Side-chain changes in a minibinder against a Bacteroidota RES domain protein

A loop methionine offered a flexible, nonpolar side chain amid the charged residues of this site on the target, a RES domain-containing protein from Bacteroidota. The binder was a helical minibinder of 92 residues. All structures and outcomes here came from comparing computed models, and none was measured.

Target sequence: MIVYRISREAYANDLSGKGAMLYGARWNSKGKPALYTAASISLAMLEVAVHINPIKVPKDLQLVKIQVPELLIKKVPMEDLDPSWKESPPSHFTQDIGDEFLLERKYFILQVPSAVVPEENNYIINPMHPQFDNLEILSISPLRFDARLFP

Starting binder: PSEEEVQKILDRAMSIMDILPEKVKKQVKYADLWALMVQARRVVKKRLKNGGSGIDIIYELLDIIEDLANSMDYQEHLNKKDRIKELIKALQ

The two are predicted to dock like this:
Amino acid sequence: MIVYRISREAYANDLSGKGAMLYGARWNSKGKPALYTAASISLAMLEVAVHINPIKVPKDLQLVKIQVPELLIKKVPMEDLDPSWKESPPSHFTQDIGDEFLLERKYFILQVPSAVVPEENNYIINPMHPQFDNLEILSISPLRFDARLFP
Amino acid sequence: PSEEEVQKILDRAMSIMDILPEKVKKQVKYADLWALMVQARRVVKKRLKNGGSGIDIIYELLDIIEDLANSMDYQEHLNKKDRIKELIKALQ
Repeated sequence: MIVYRISREAYANDLSGKGAMLYGARWNSKGKPALYTAASISLAMLEVAVHINPIKVPKDLQLVKIQVPELLIKKVPMEDLDPSWKESPPSHFTQDIGDEFLLERKYFILQVPSAVVPEENNYIINPMHPQFDNLEILSISPLRFDARLFP
Repeated sequence: PSEEEVQKILDRAMSIMDILPEKVKKQVKYADLWALMVQARRVVKKRLKNGGSGIDIIYELLDIIEDLANSMDYQEHLNKKDRIKELIKALQ
């Protein structure tokens, strides 16, 4: 399957999950590497847009298209989530789910609802799983937001 | 070296890094070294698959990574970071 990631130019080739490891995210605590990807280009754009300062939109954003083996997927159903799962900053609840997935290394991909568009999915890829070597960057290309998104 | 041997060496090294204290794993330098290890695995396996030049560089890189696999000493890991980065760059 093809998944999408938007990053600064300096990190576009970096699939290590370093950013998530350094800062933590919704589905991982600090110190746990995780590669966050979106099911579509538009979802990837929204995931970045909610964090952009509209006065200072980065000019070096890159769209990264990644081919991922579609296997060993653990799905997190929305009905299993505490109603607060979309809160910012992320709770320990969602981080505990993701940390367990990463430490077990049984599954390769964690399919989670997007906190931005809950009817759509993000895919968290485990860099420690043996299947990670089968990821392939299909393309890296400049990404610009339409100026009307940040009037 | 075979792709299986590369996988074993890198898996052992990354497993040792993963069991380092949580205080260490939150550091920028740890995250940088982690990213280099992931990059090393991808670059070396691509070179071995495609039959490219640089086999001597691959052997040196794997020797250094094997040293990481045999040590729990984070400072020894950090001392190898710059050389690992140089060898990866030479393979790209």

That methionine, target Met128, initially touched binder Met14 on helix 1 and Trp34 on helix 2. Binder Asp18, Asp32 and Arg41 formed salt bridges with target Arg105, Lys18 and Asp133, respectively. Each step changed the parent, meaning the best binder up to that point.

Step 1 set Met14→Leu against the parent, and predicted binding was equivalent. Binder Met14 had rested on target Met128, whereas leucine found no steady partner. Elsewhere, binder Trp34 picked up target Pro127, and binder Lys26 left target Lys30. The Met14 contact seemed dispensable in this setting, and the starting design remained the parent.

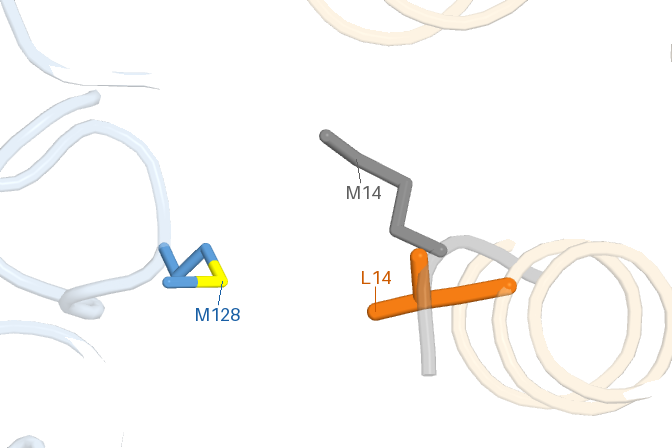
Met14→Leu beside target Met128, with the old side chain in gray, the new one in orange and the target residue in blue. Each close-up shows one of several predicted models, with close polar atoms joined by dashes; the description keeps to bonds found in a majority of the models.

In the Asp32→Gly variant of step 2, the modelled interaction with the target was weakened. Asp32, on binder helix 2, had paired with target Lys18, and the variant could not be placed reliably. Glycine removes the charge and tends to loosen a helix, so either effect could have been responsible. The aspartate stayed.

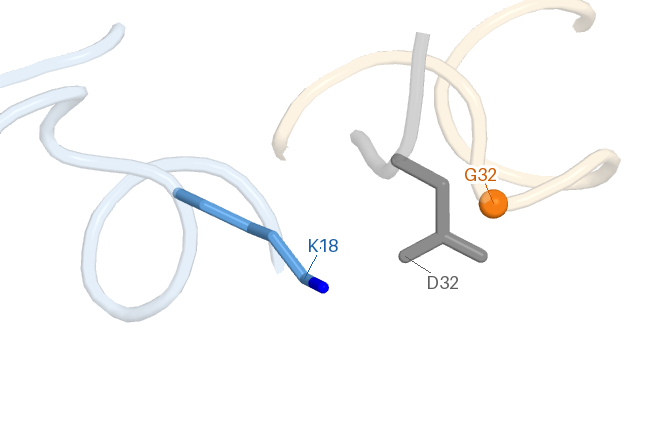
Asp32→Gly near target Lys18, with the variant laid onto the parent's pose.

Step 3, Ala31→Gln, honestly looked like a move backward in the prediction. The binder's alanine had fitted against target Lys18 and Leu22, and with glutamine the binding arrangement became uncertain. A longer, polar side chain probably suited this close approach to the target's helix less well than a methyl group. The change was dropped.

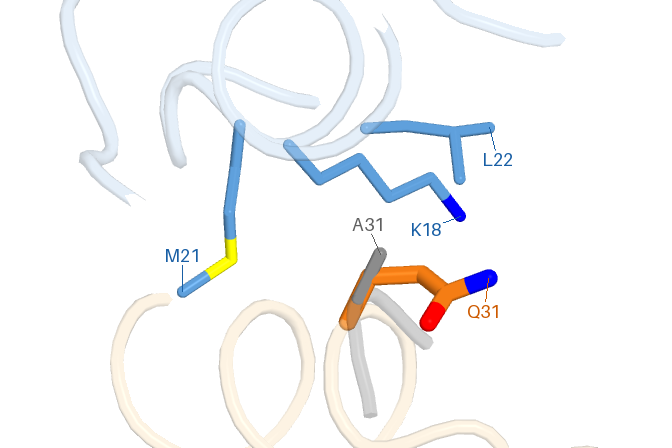
Ala31→Gln among target Lys18, Met21 and Leu22.

In step 4, the outcome of Val28→Ile/Val38→Gly for predicted engagement of the target was a large loss. These helix 2 valines had touched target Leu22 and Ser16, respectively, and no dependable complex emerged without them. Isoleucine may have crowded its spot, or glycine may have cost packing and helix stability. The two effects could not be separated, and neither change was kept.

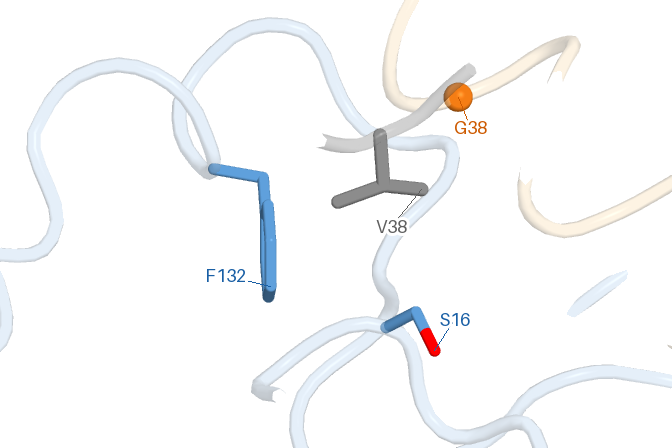
Val38→Gly with target Ser16 and Phe132.

Computed binding for Val38→Ser, step 5, was essentially unaltered. Serine lay against target Ser16 as valine had. Binder Arg42 gained a hydrogen bond to the backbone of target Asn13 and contact with Leu15, while binder Trp34 reached target Pro127 and binder Lys26 lost target Lys30. Position 38 apparently accepted a small polar residue, but the parent kept its valine.

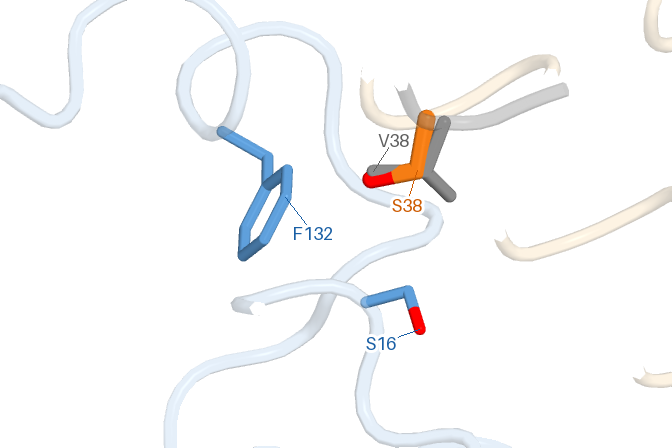
Val38→Ser with target Ser16 and Phe132.

Step 6 compared Lys26→Leu with the parent, and the two were predicted to be equivalent. The lysine, at the end of binder helix 1, had leaned on target Lys30. Leucine made no lasting contact, and binder Trp34 again met target Pro127. The Lys30 contact had also vanished harmlessly in steps 1 and 5, suggesting that this meeting of like charges contributed little. The parent was unchanged.

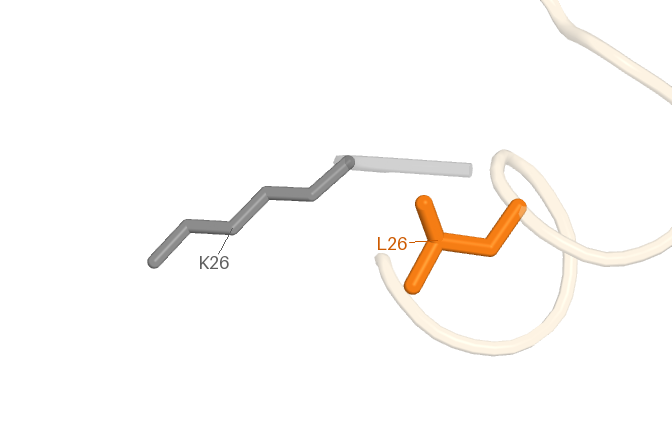
Lys26→Leu, with the old binder laid onto the new pose and no target residue near enough to draw.

In the Val28→Pro variant of step 7, the predicted interaction was greatly strengthened. Proline only grazed target Leu22, where valine had packed, so local contact did not explain the gain. The binder shifted, however, bringing its Met17, Pro21 and Val24 onto target Met128, Pro33 and Met21, respectively, and taking its Lys26 off target Lys30. Proline restricts the backbone and often suits the start of a helix. At the head of helix 2, it may have set the turn so that helix 1 lay closer to these nonpolar residues. This variant became the parent.

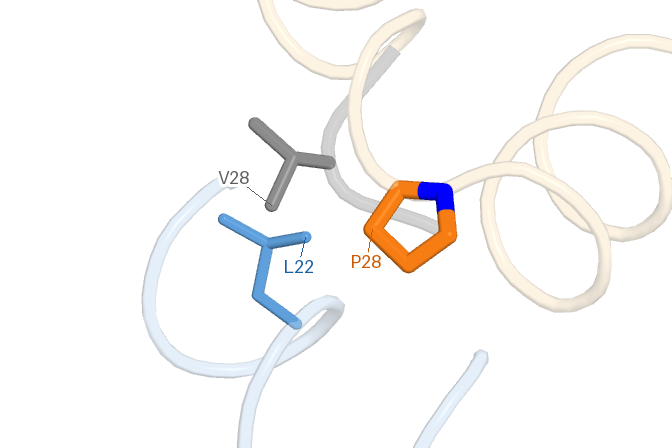
Val28→Pro beside target Leu22.

Step 8, Met17→Val/Ala35→Leu, looked like a long stride backward in the models, which gave no trustworthy placement. Binder Met17 had covered target Met128, and binder Ala35 had lightly brushed target Asp14, Ser16 and Lys18. Leucine was plausibly too bulky and greasy for that polar recess, although valine, a poorer helix former than methionine, could have shared the blame. Both changes were discarded.

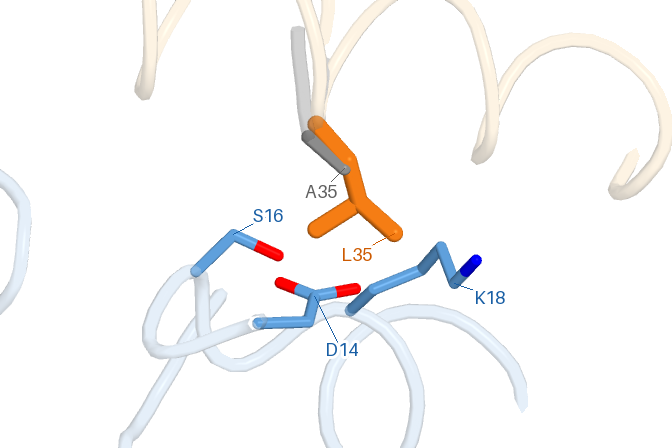
Ala35→Leu near target Asp14, Ser16 and Lys18, with the variant laid onto the parent's pose.

The outcome of Pro28→Met in step 9 was a large loss of predicted engagement. Methionine restored packing against target Leu22, yet binder Met14 lost target Met128, binder Trp34 lost target Lys18, and binder Lys45 lost its hydrogen bond to the backbone of target Pro130. This supported the inference that backbone shape mattered more at position 28 than direct contact. Proline stayed.

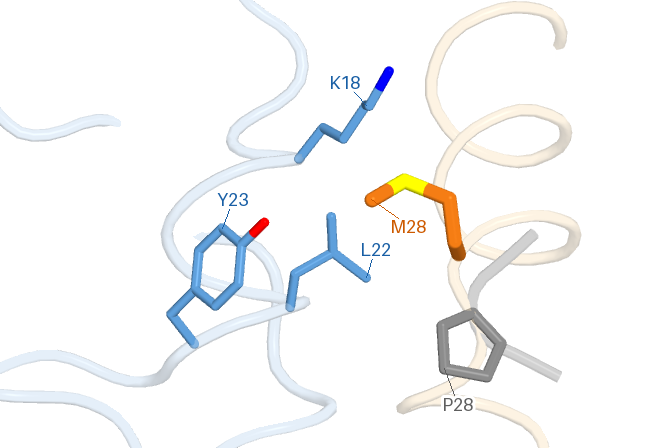
Pro28→Met with target Lys18, Leu22 and Tyr23.

Computed for Asp32→Lys/Arg41→Ala in step 10 was much weaker binding, with no well-defined complex. The first change put a positive charge opposite target Lys18, replacing a salt bridge. The second removed the arginine that had packed and paired with target Asp133 and hydrogen-bonded to the backbone of Pro127. Disrupting both charge pairs on helix 2 was a likely cause, though their shares were unknown. The parent stood.

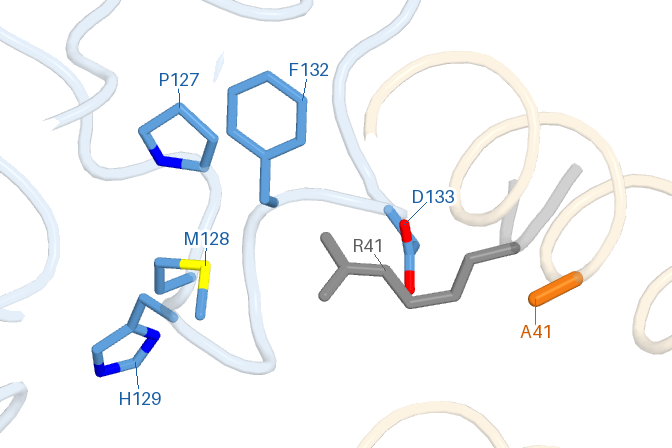
Arg41→Ala near target Pro127, Met128, His129, Phe132 and Asp133, with the variant laid onto the parent's pose.

Step 11 set Pro21→Val/Trp34→Phe against the parent, and predicted binding was stronger. Binder Val21 kept proline's contact with target Pro33 and added Met128. Phenylalanine gave up tryptophan's hydrogen bond to the backbone of target Ser16 and its contact with Lys18, but nestled among Ser16, Met21, Pro33 and Met128. Binder Arg41 gained a hydrogen bond to the backbone of target His129, while binder Lys45 lost its polar links to target Pro130 and Asp133. A better nonpolar fit or a more regular helix 1 might have outweighed those losses. Neither change was tested alone, and both passed into the new parent.

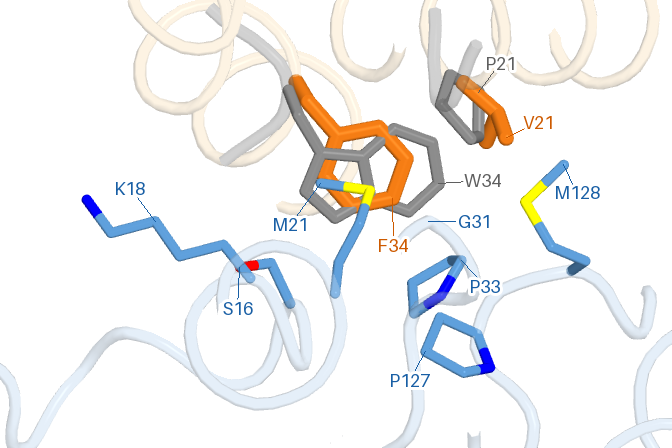
Pro21→Val/Trp34→Phe with target residues including Ser16, Met21, Pro33 and Met128.

In the Asp18→Leu/Val21→Lys variant of step 12, the modelled interaction was weakened. Binder Leu18 traded a salt bridge with target Arg105 for contact with Met128, and binder Lys21 still lay across target Pro33 and Met128. Since packing persisted, charge was the likelier problem: an acid had gone and a base had arrived near a target arginine. The pair was not kept.

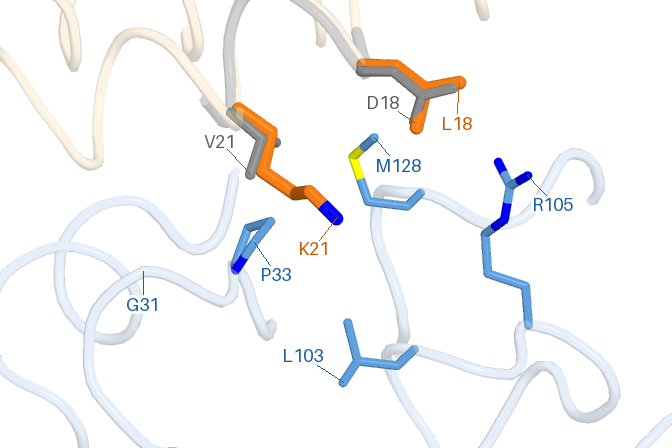
Asp18→Leu/Val21→Lys with target Gly31, Pro33, Leu103, Arg105 and Met128.

Step 13, Ala35→Ser/Leu68→Ala, honestly looked like a wash in the prediction. Serine formed hydrogen bonds with target Asp14 and Ser16, which alanine had only skimmed. Position 68, on binder helix 3, had no stable target contact before or after. The new bonds may merely have repaid the cost of displacing water, or the helix 3 change may have masked a benefit. Neither was carried forward.

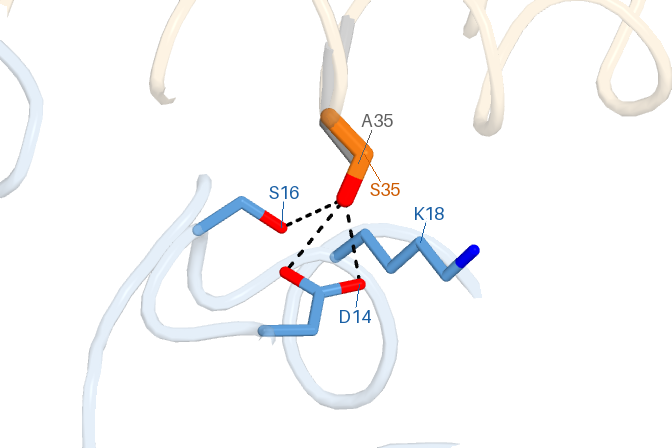
Ala35→Ser with target Asp14, Ser16 and Lys18.

In step 14, the outcome of Phe34→Val for modelled engagement was a large loss. The ring had spanned target Ser16, Met21, Pro33 and Met128, but valine reached only Met128. The binder moved, its Met14 going from target Met128 to Pro130 and its Val21 from target Pro33 to Arg105. Binder Val24 left target Met21, and binder Lys25 met target Leu103. Valine seemed too short to anchor this patch, and phenylalanine stayed.

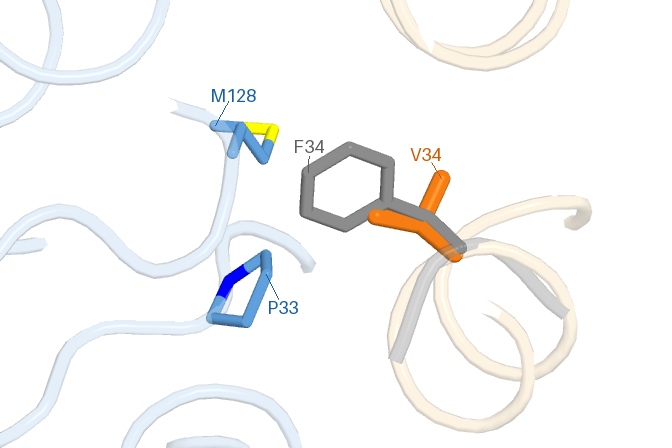
Phe34→Val with target Pro33 and Met128, the old binder laid onto the new pose.

Computed binding for Ala31→Tyr/Arg42→Tyr, step 15, was far weaker. Binder position 31 left target Leu22 for Met21 and Gly31, hydrogen-bonding to the glycine's backbone. Binder position 42 exchanged contact with target Asp133 for a hydrogen bond to the backbone of Ile137. The binder shifted and picked up target Leu103, Pro127 and Pro130, but its Met14 and Met17 came off target Met128 and its Val21 off target Pro33. The bulky rings may have levered it out of place, consistent with step 3, though neither was isolated. Both were dropped.

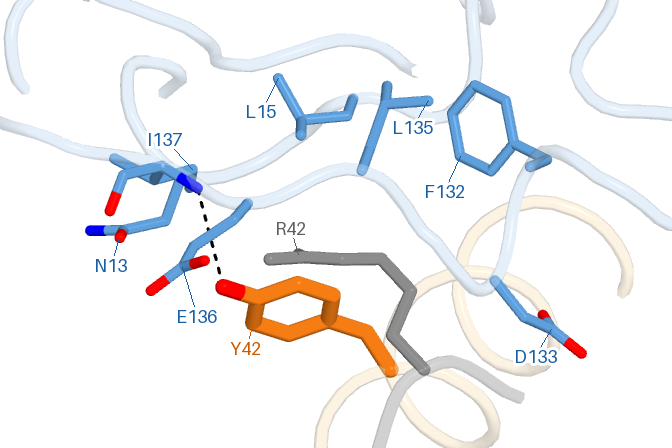
Arg42→Tyr with target residues including Leu15, Phe132, Asp133 and Ile137.

Step 16 compared Met17→Ser with the parent, and predicted binding was stronger. Serine still touched target Met128. Binder Lys45 regained its hydrogen bond to the backbone of target Pro130 and met Asn134, while binder Arg41 lost its bond to target His129. The smaller residue may have let the helices settle differently, but the local contact offered no clear explanation. The change was kept.

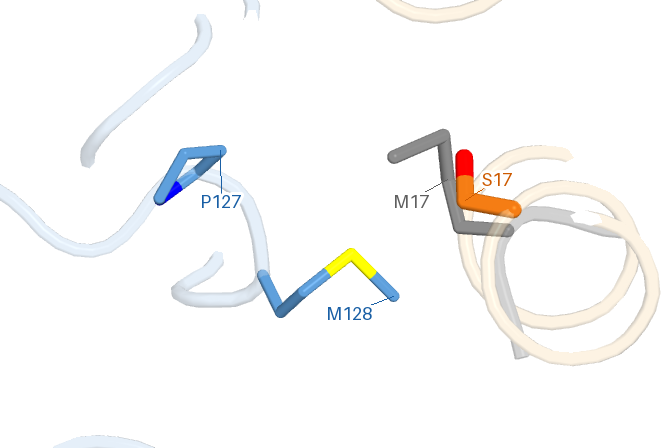
Met17→Ser beside target Pro127 and Met128.

The best design overall carried Met17→Ser/Pro21→Val/Val28→Pro/Trp34→Phe. It was predicted to bind far better than the start, and its interface was modelled with confidence.

Final binder: PSEEEVQKILDRAMSISDILVEKVKKQPKYADLFALMVQARRVVKKRLKNGGSGIDIIYELLDIIEDLANSMDYQEHLNKKDRIKELIKALQ

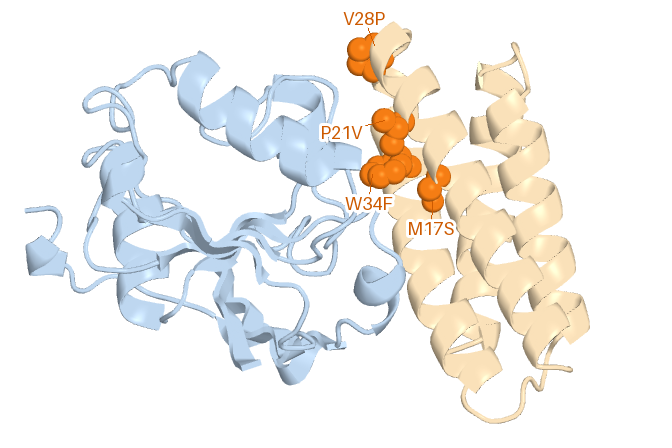
The final complex, with the target in pale blue, the binder in pale orange and the side chains that differ from the start as orange spheres.

For this target, the predictions favored an aromatic ring at binder position 34, seated among target Ser16, Met21, Pro33 and Met128, and a proline at binder position 28, apparently to orient the helices. In the best design, binder Met14, Ser17, Val21 and Val24 lined the same patch, with serine preferred to methionine at 17. Complementary charges surrounded it: binder Asp18 with target Arg105, binder Asp32 with target Lys18, and binder Arg41 with target Asp133. Binder Arg42, Lys45 and Lys49 extended the interface along target Asp133 and Asn134.

The models also favored small residues where helix 2 ran close to the target: alanine at 31, alanine or serine at 35, and valine or serine at 38. They disfavored shrinking the ring at 34 to valine, replacing Pro28, enlarging Ala31 and removing Asp32. On the less certain evidence of paired changes, they also argued against bulk at 35, glycine at 38, lysine at 21, and giving up the salt bridges of binder Asp18 or Arg41.